# Ranking antibody Fv variants against UPF0212 protein Mpal_1084

The target is UPF0212 protein Mpal_1084 from Methanosphaerula palustris: MPDYMVTLESAWIIKDVKTMDDAISIAIGEAGKRLNPAAKYVEIETGMMVCPLCNKALNCAVVVANTALVGLTLQMKVFRAESEEHAVRIAKSVIGKALRDVPLNVQDVQEL

The starting Fv is: VH: QITLKESGPTLVKPTQTLTLTCTVSGFSLILLNVHWIRQPPGKALEWLGVIEKSGGKYYNAAFMSRLTITKDNSKNQVVLTMNNMDPVDTATYYCARLVDLFHKETYWGQGTLVTVSS VL: DIQMTQSPSSLSASVGDRVTITCKASQDVRIFLAWYQQKPGKAPKLLIYDAKKLQTGVPDRFSGSGYGTDFTFTISSLQPEDIATYFCQQVFDPRRTFGQGTKLEIK

Co-folded model of the target and the binder:
Amino acid sequence: MPDYMVTLESAWIIKDVKTMDDAISIAIGEAGKRLNPAAKYVEIETGMMVCPLCNKALNCAVVVANTALVGLTLQMKVFRAESEEHAVRIAKSVIGKALRDVPLNVQDVQEL
Amino acid sequence: QITLKESGPTLVKPTQTLTLTCTVSGFSLILLNVHWIRQPPGKALEWLGVIEKSGGKYYNAAFMSRLTITKDNSKNQVVLTMNNMDPVDTATYYCARLVDLFHKETYWGQGTLVTVSS
Amino acid sequence: DIQMTQSPSSLSASVGDRVTITCKASQDVRIFLAWYQQKPGKAPKLLIYDAKKLQTGVPDRFSGSGYGTDFTFTISSLQPEDIATYFCQQVFDPRRTFGQGTKLEIK
């Protein structure tokens, strides 16, 4: 059975922060903590933020009034899955259980 | 281009604590996992530990009782602290970004020779 | 910790020879094994990742194979500039353990 890489995008609301760097750091730290023990199978990267009006990808986080929206990409390696669809179900189950209150969308699936 | 550079004392007396700083340039430490590796003269590479972008840490079991790795994202610096140094700890110490399940490139510091003697 | 055992510990060969080094992991690391070349006084240089994939800029005389616990590194035709110590490293577990190294010399 092949191995897969499942890529999810996630949205994080971080309160009481002044800078993008602090917001990103907090989001990454919280994601890592909550994903444990599965965290070694999940890579956390900054996601792309896109303005819906101008459609430019300028930042991975936006801070307004000491509140940040941070986009994180979560890449999970799923070993010995029966299919692409099975790999997606596993990744959504593992990450979704760990991050119950975090909005998640499947962005990509790749056989390894 | 990401670069890493080790700095700190080159001579340490037995029983003293070693503190080495890895300064990262050309990329944000917020997004990096940084490893420490050492190599005694003429001997094998020894992996010491890692601090991950999330703040998670893993240490080599042989060193974990006297090894601490911390970081300051605002300074782009990672700090290795090793207590109770002994002459057998004489080695070149490297900080590095290593290959992992996801990233397939490596970046190594130039290394710093630390001598432990009276 | 996952133990990595390299064989041989040292090797002498002539220019043009085929050189083979092996690495055995104490646990299944799947494809996640890297090979490094280290010249005296220098930091290690990555040659191969994911057991068999060449890093950018690495000559194709270098190759790797294996899966799980048993891995092989080969230089198809040894060149004078290949004098170095070679290390394997598992990258499956966060604790990135190295093999003990193979010192390669040219006769």

The site spans helices and strands. The heavy chain meets target Asp21, Ser25 and Ile28 on a helix, an acidic strand carrying Glu43 and Glu45, and nearby Gln75 and Lys77. The light chain sits by target Lys40, Tyr41, Phe79 and Arg80. Numbering is sequential along each chain and follows no antibody scheme.

All structures and outcomes here come from computation, not experiment. Each variant is compared with its parent, the best design up to that point.

## 1. Light-chain Asp28Glu, Arg30Asp and Pro94Asp

With Asp28Glu and Arg30Asp in CDR-L1 and Pro94Asp in CDR-L3, predicted binding is reduced. In the parent, light-chain Asp28 grazes target Arg80, Arg30 lies against target Phe79, and Pro94 rests on target Lys40. None of the replacements holds a steady contact. Acids look attractive near those basic residues, but the lost packing probably outweighs any charge benefit. The starting design remains the parent.

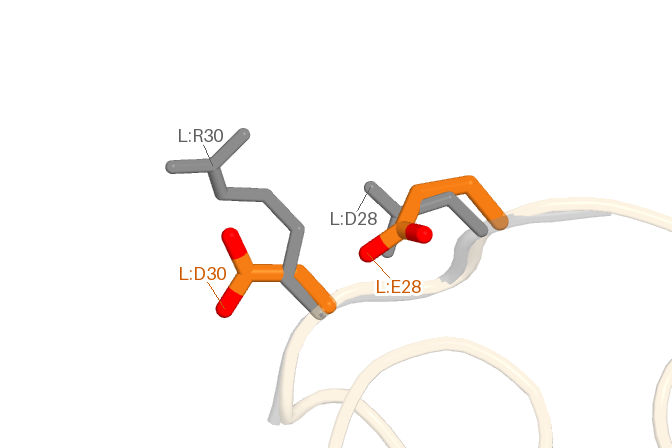
Light-chain Arg30Asp and Asp28Glu are overlaid on the new pose, with old side chains gray and new ones orange; target residues, blue elsewhere, are too distant to draw. These views use one predicted model apiece and draw its polar contacts as dashes; the text goes by what most predictions agree on, which may be fewer bonds.

## 2. Heavy-chain Leu101Gly

Leu101Gly in CDR-H3 leaves predicted binding unchanged and is not kept. The leucine leans on target Lys77 and hydrogen-bonds to it through the backbone, whereas glycine only brushes target Met5 and Lys77. Either the leucine contributes little, or shifts elsewhere compensate, such as a new salt bridge from heavy-chain Lys53 to target Glu45.

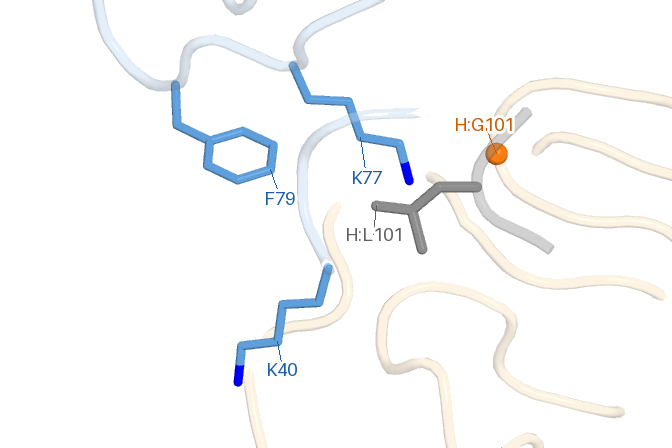
Heavy-chain Leu101Gly is shown with target Lys40, Lys77 and Phe79.

## 3. Heavy-chain Ile30Phe

The Ile30Phe variant, in CDR-H1, ranks level with the parent. Isoleucine touches target Asp21, and the larger ring also reaches Ile24 along the helix. However, heavy-chain Ser54 leaves target Ile28, and heavy-chain Asn73 loses its hydrogen bond to target Ser25. This looks like an even trade, and the parent stays.

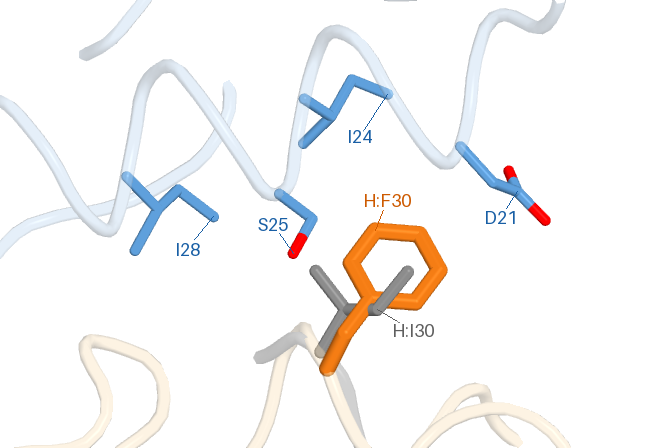
Heavy-chain Ile30Phe appears beside target Asp21, Ile24, Ser25 and Ile28.

## 4. Heavy-chain Leu101Glu

Predicted affinity decreases with Leu101Glu, so it is dropped. The glutamate forms a salt bridge with target Lys77, but the backbone hydrogen bond goes, and the new acid also lies against target Glu43. Next door, heavy-chain Phe102 loses target Met5 and Tyr41. Charge repulsion and disturbed packing plausibly cost more than the salt bridge returns.

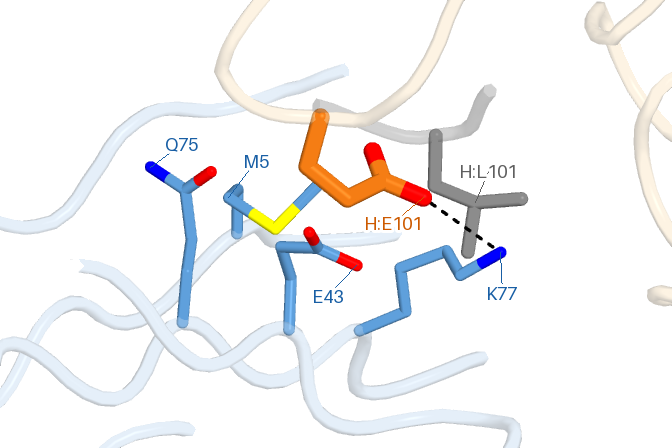
Heavy-chain Leu101Glu is overlaid on the new pose with target Met5, Glu43, Gln75 and Lys77.

## 5. Heavy-chain Lys53His

With Lys53His in CDR-H2, the Fv is predicted to bind far more weakly. The lysine lies along target Ile28, pairs with Glu43 and hydrogen-bonds to the backbone of Ile44. Histidine is shorter and mostly uncharged, so it probably cannot fill those roles, although the variant cannot be placed reliably enough to inspect its contacts. Lysine stays.

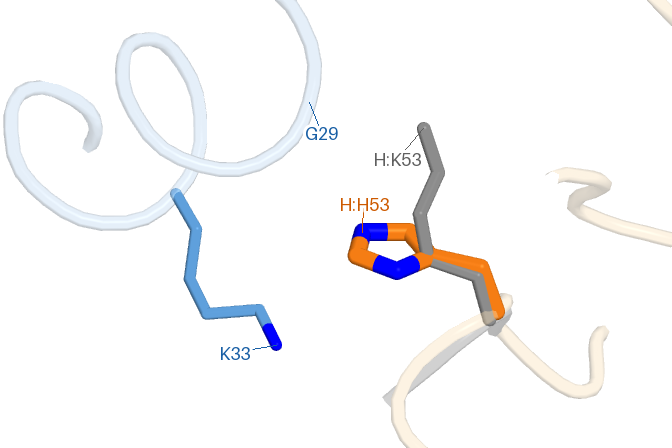
Heavy-chain Lys53His is overlaid on the new pose with target Gly29 and Lys33.

## 6. Heavy-chain Phe102Trp

Phe102Trp in CDR-H3 makes no appreciable difference to predicted binding. Tryptophan keeps the contacts with target Tyr41, Val42, Glu43 and Lys77 but gives up Met5 and Gln75. This surface seems to accept either aromatic without rewarding the larger one, so the parent keeps phenylalanine.

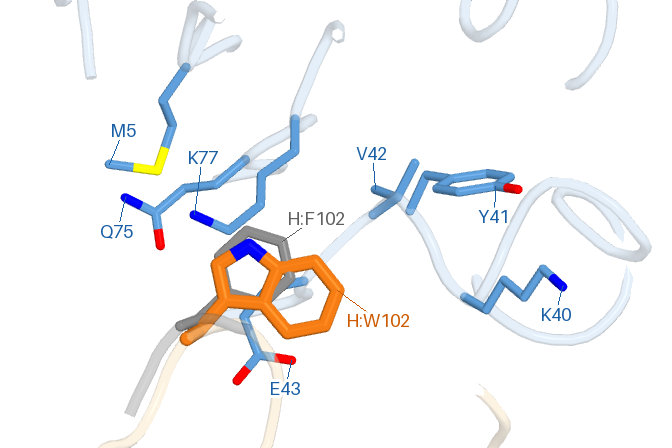
Heavy-chain Phe102Trp is shown among target Met5, Lys40, Tyr41, Val42, Glu43, Gln75 and Lys77.

## 7. Heavy-chain Ile30Phe, Gly56Leu and Asp100Asn

Combining Ile30Phe, Gly56Leu and Asp100Asn improves predicted binding, and this variant becomes the parent. Heavy-chain Phe30 again reaches target Asp21 and Ile24. In CDR-H2, Leu56 covers target Gly32 and Asn36, where glycine had no lasting contact. In CDR-H3, Asn100 only grazes target Glu43 but removes a negative charge beside it. The gain comes despite heavy-chain His103 losing its hydrogen bonds to target Glu43 and Glu45.

Since Ile30Phe alone is neutral, the added leucine packing and reduced repulsion are the likelier causes, though neither is tested separately.

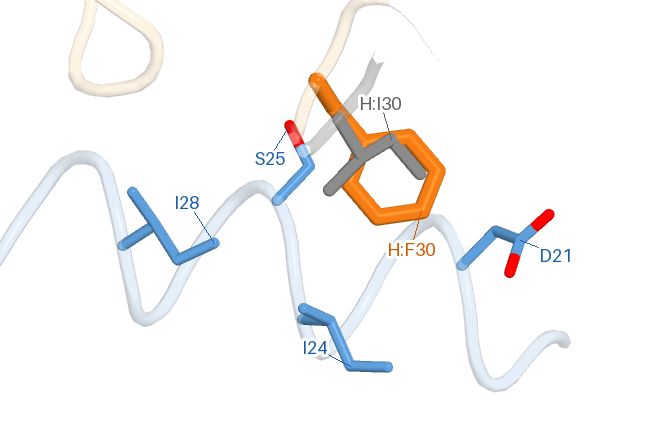
Heavy-chain Ile30Phe is drawn with target Asp21, Ile24, Ser25 and Ile28.

## 8. Light-chain Phe92Ile

Predicted affinity holds steady with Phe92Ile in CDR-L3, which is not carried forward. The ring sits against target Tyr41 and Phe79, while isoleucine merely skims Lys40 and Tyr41. New hydrogen bonds from heavy-chain Tyr58 and Asn100 to target Asn36 and Glu43, respectively, may offset the loss.

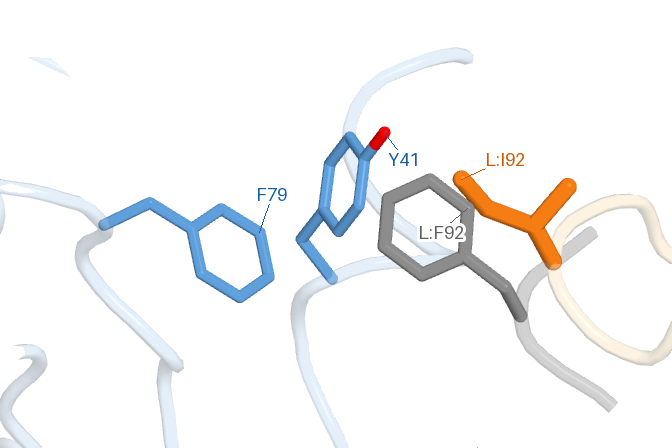
Light-chain Phe92Ile appears with target Tyr41 and Phe79.

## 9. Heavy-chain Ser28Pro and Phe30Ile

Together, Ser28Pro and Phe30Ile in CDR-H1 rank about the same as the parent, which stays. Neither serine nor proline engages the target. Heavy-chain Ile30 touches target Ile24 and Ser25 where the ring touched Asp21 and Ile24, suggesting that either hydrophobic side chain can cover this helix.

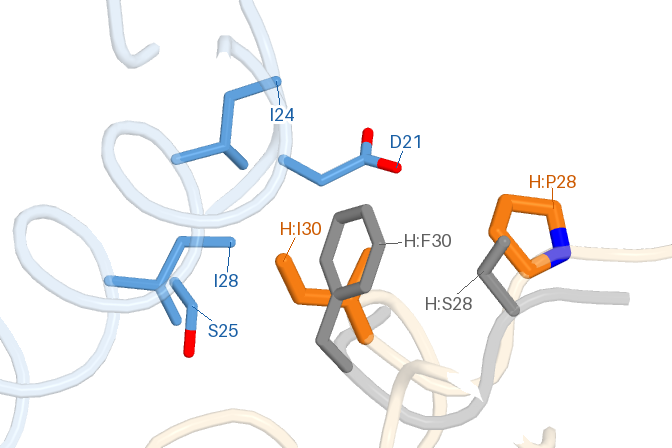
Heavy-chain Phe30Ile and Ser28Pro are shown with target Asp21, Ile24, Ser25 and Ile28.

## 10. Heavy-chain Asn100Asp with light-chain Arg30Tyr and Val91Thr

The variant carrying heavy-chain Asn100Asp plus light-chain Arg30Tyr and Val91Thr ranks lower and is set aside. The tyrosine fails to keep arginine's contact with target Phe79, and the aspartate loses asparagine's faint contact with target Glu43. Light-chain position 91 has no steady contact either way. Lost packing and an acid restored near an acidic strand are both plausible causes, but they cannot be separated here.

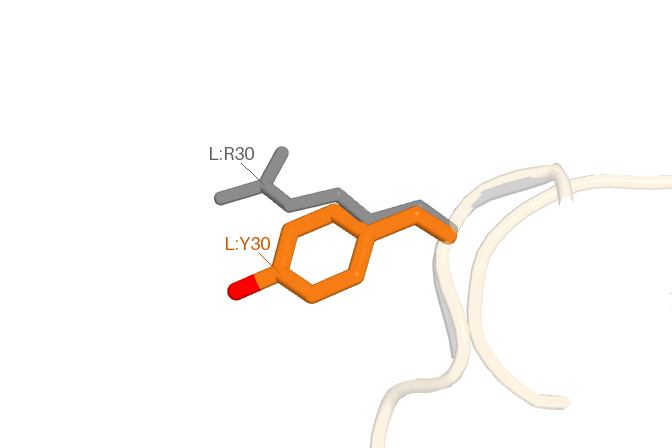
Light-chain Arg30Tyr is overlaid on the new pose, with no target residue near enough to draw.

## 11. Light-chain Phe92Leu

Phe92Leu leaves predicted binding essentially unchanged and is not kept. Leucine holds on to target Tyr41 but not Phe79, and the heavy-chain hydrogen bonds gained in variant 8 appear again. Taken together, these variants suggest that an aromatic ring is optional here.

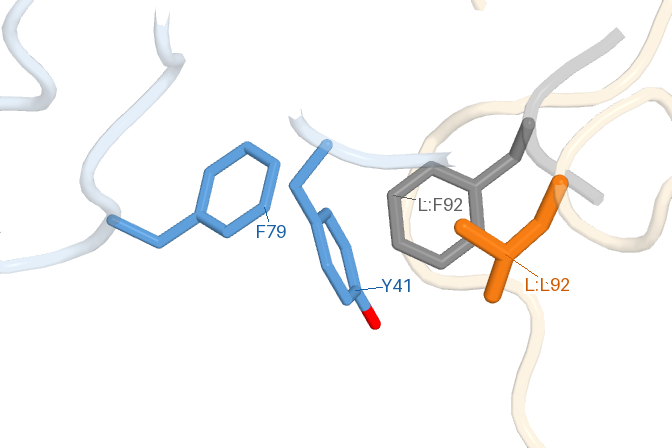
Light-chain Phe92Leu is drawn beside target Tyr41 and Phe79.

## 12. Heavy-chain Lys57Thr and Leu101Gly

With Lys57Thr in CDR-H2 and Leu101Gly in CDR-H3, the Fv is predicted to bind more tightly, and both changes enter the parent. Neither residue at position 57 holds a target contact. Glycine gives up the backbone hydrogen bond to target Lys77 and lightly touches Glu43 and Gln75. Around it, heavy-chain Asn100 settles against target Glu43, while heavy-chain Phe102 moves from target Met5 and Tyr41 to Glu45 and Thr73.

Glycine's flexibility may let the loop reseat. Yet Leu101Gly alone is neutral in the starting design, so the gain may depend on Lys57Thr or on the changes from variant 7.

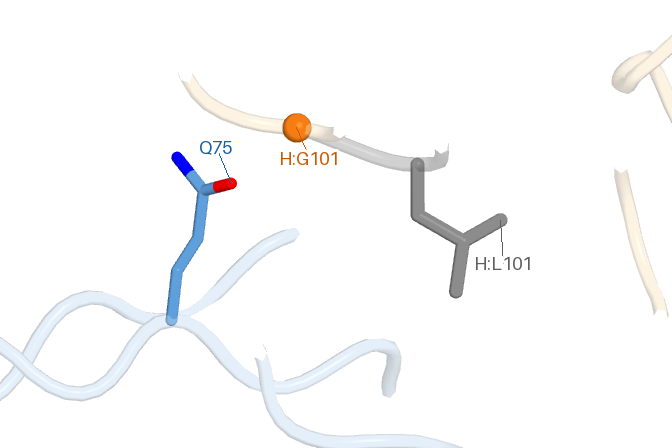
Heavy-chain Leu101Gly is overlaid on the new pose with target Gln75.

## 13. Heavy-chain Val99Ile

Val99Ile in CDR-H3 ranks alongside the parent, so valine stays. Neither side chain makes a lasting target contact, which probably explains why an extra carbon matters so little. A new contact between light-chain Phe32 and target Leu112 brings no evident benefit.

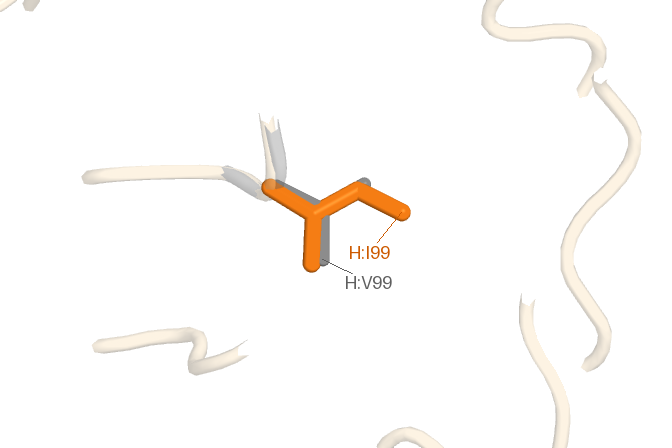
Heavy-chain Val99Ile is shown with no target residue in drawing range.

## 14. Heavy-chain Phe30Ile

Predicted affinity increases slightly with Phe30Ile, making this the new parent. Both side chains cover target Asp21, Ile24 and Ser25. Elsewhere, heavy-chain Leu31 gains contact with target Thr46, while light-chain Asp93 loses its salt bridge to target Lys40. These contacts do not clearly explain the small gain.

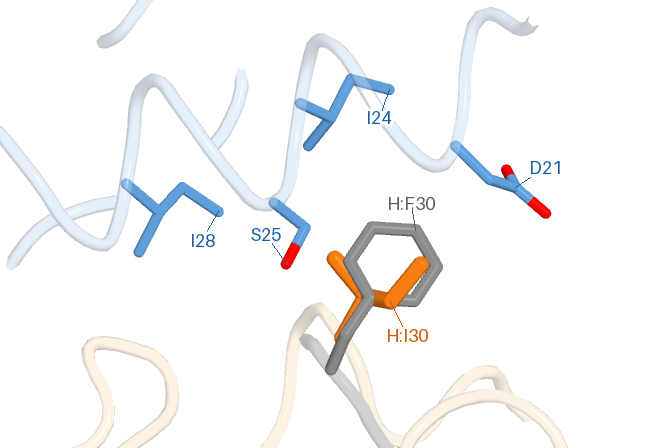
Heavy-chain Phe30Ile appears with target Asp21, Ile24, Ser25 and Ile28.

## 15. Light-chain Phe32Gln

Phe32Gln in CDR-L1 reduces predicted binding and is dropped. The ring rests against target Lys77, whereas glutamine touches Phe79 instead. Hydrogen bonds form elsewhere, but heavy-chain Ile30 loses target Ser25 and heavy-chain Leu56 loses target Asn36. An aromatic face probably suits the hydrocarbon stretch of the lysine better than a polar amide does.

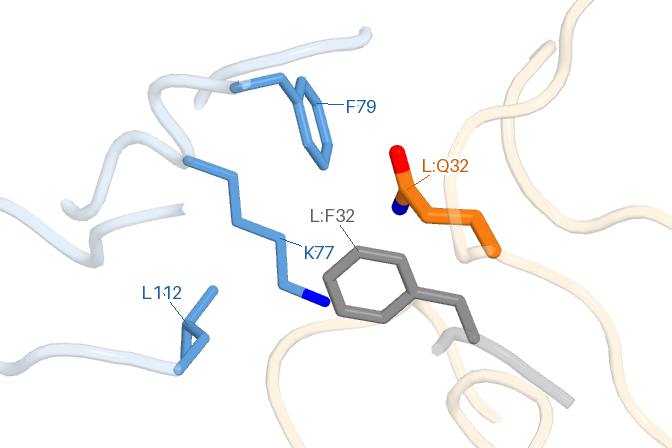
Light-chain Phe32Gln is shown with target Lys77, Phe79 and Leu112.

## 16. Heavy-chain Asn33Lys, Lys53Phe and Gly101Tyr

Asn33Lys, Lys53Phe and Gly101Tyr, one in each heavy-chain CDR, together rank far lower, and the parent stands. No trustworthy pose emerges, so only the old contacts can be read. Heavy-chain Asn33 hydrogen-bonds to target Glu43, Lys53 bridges target Glu43 and Glu45, and Gly101 makes a backbone hydrogen bond to target Gln75. Losing Lys53 is a likely cause given variant 5, but added bulk at the other positions may also hurt.

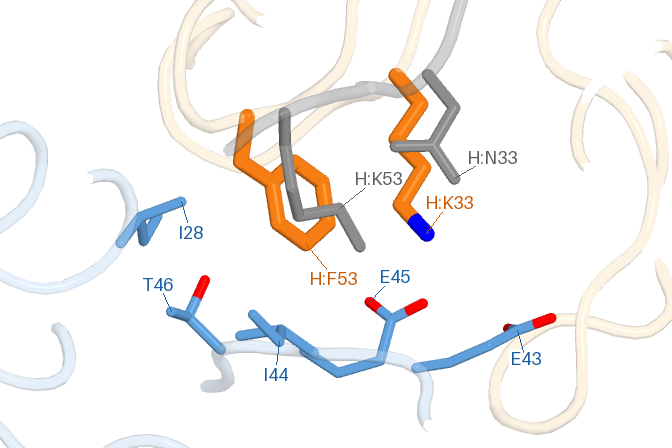
Heavy-chain Lys53Phe and Asn33Lys are drawn with target Ile28, Glu43, Ile44, Glu45 and Thr46.

## The overall ranking and what the target wants

Variant 14 is the best design, ranking far above the start with a confidently predicted interface. Its net changes are heavy-chain Gly56Leu, Lys57Thr, Asp100Asn and Leu101Gly.

Its sequence is: VH: QITLKESGPTLVKPTQTLTLTCTVSGFSLILLNVHWIRQPPGKALEWLGVIEKSGLTYYNAAFMSRLTITKDNSKNQVVLTMNNMDPVDTATYYCARLVNGFHKETYWGQGTLVTVSS VL: DIQMTQSPSSLSASVGDRVTITCKASQDVRIFLAWYQQKPGKAPKLLIYDAKKLQTGVPDRFSGSGYGTDFTFTISSLQPEDIATYFCQQVFDPRRTFGQGTKLEIK

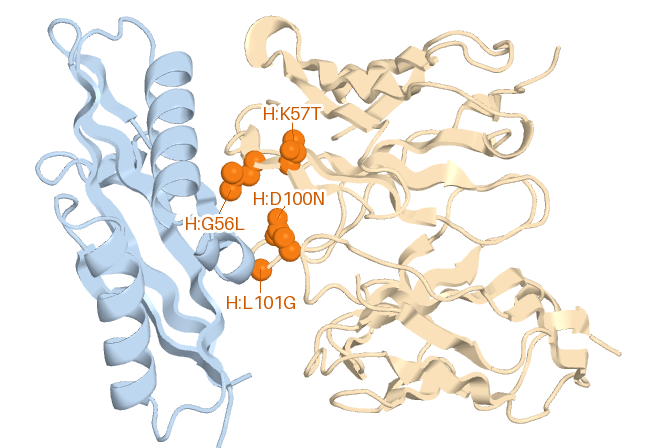
The final complex shows the target in pale blue and the binder in pale orange, with side chains that differ from the start as orange spheres.

Above all, the predictions favor lysine at heavy-chain 53, where a long, positive side chain can cross target Ile28 and reach Glu43 and Glu45. Around that acidic strand, the favored design has polar heavy-chain Asn33, Asn100 and His103, plus an aromatic at 102. Heavy-chain Leu56 adds cover over target Gly32 and Asn36. Support for heavy-chain Leu56, Thr57, Asn100 and Gly101 comes only from combinations, so they are best kept together. Heavy-chain 30 takes a hydrophobic residue, with isoleucine at most slightly ahead of phenylalanine.

On the light chain, the predictions favor Phe32 against target Lys77 and, less certainly, Arg30 and Pro94. In the final model, that arginine lies against target Phe79 and pairs with Asp3, despite the nearby Arg80. Light-chain 92 tolerates phenylalanine, leucine or isoleucine.

They disfavor replacing heavy-chain Lys53, putting an acid at heavy-chain 101 and probably 100, and trading light-chain packing residues for acids simply because a basic target residue is close.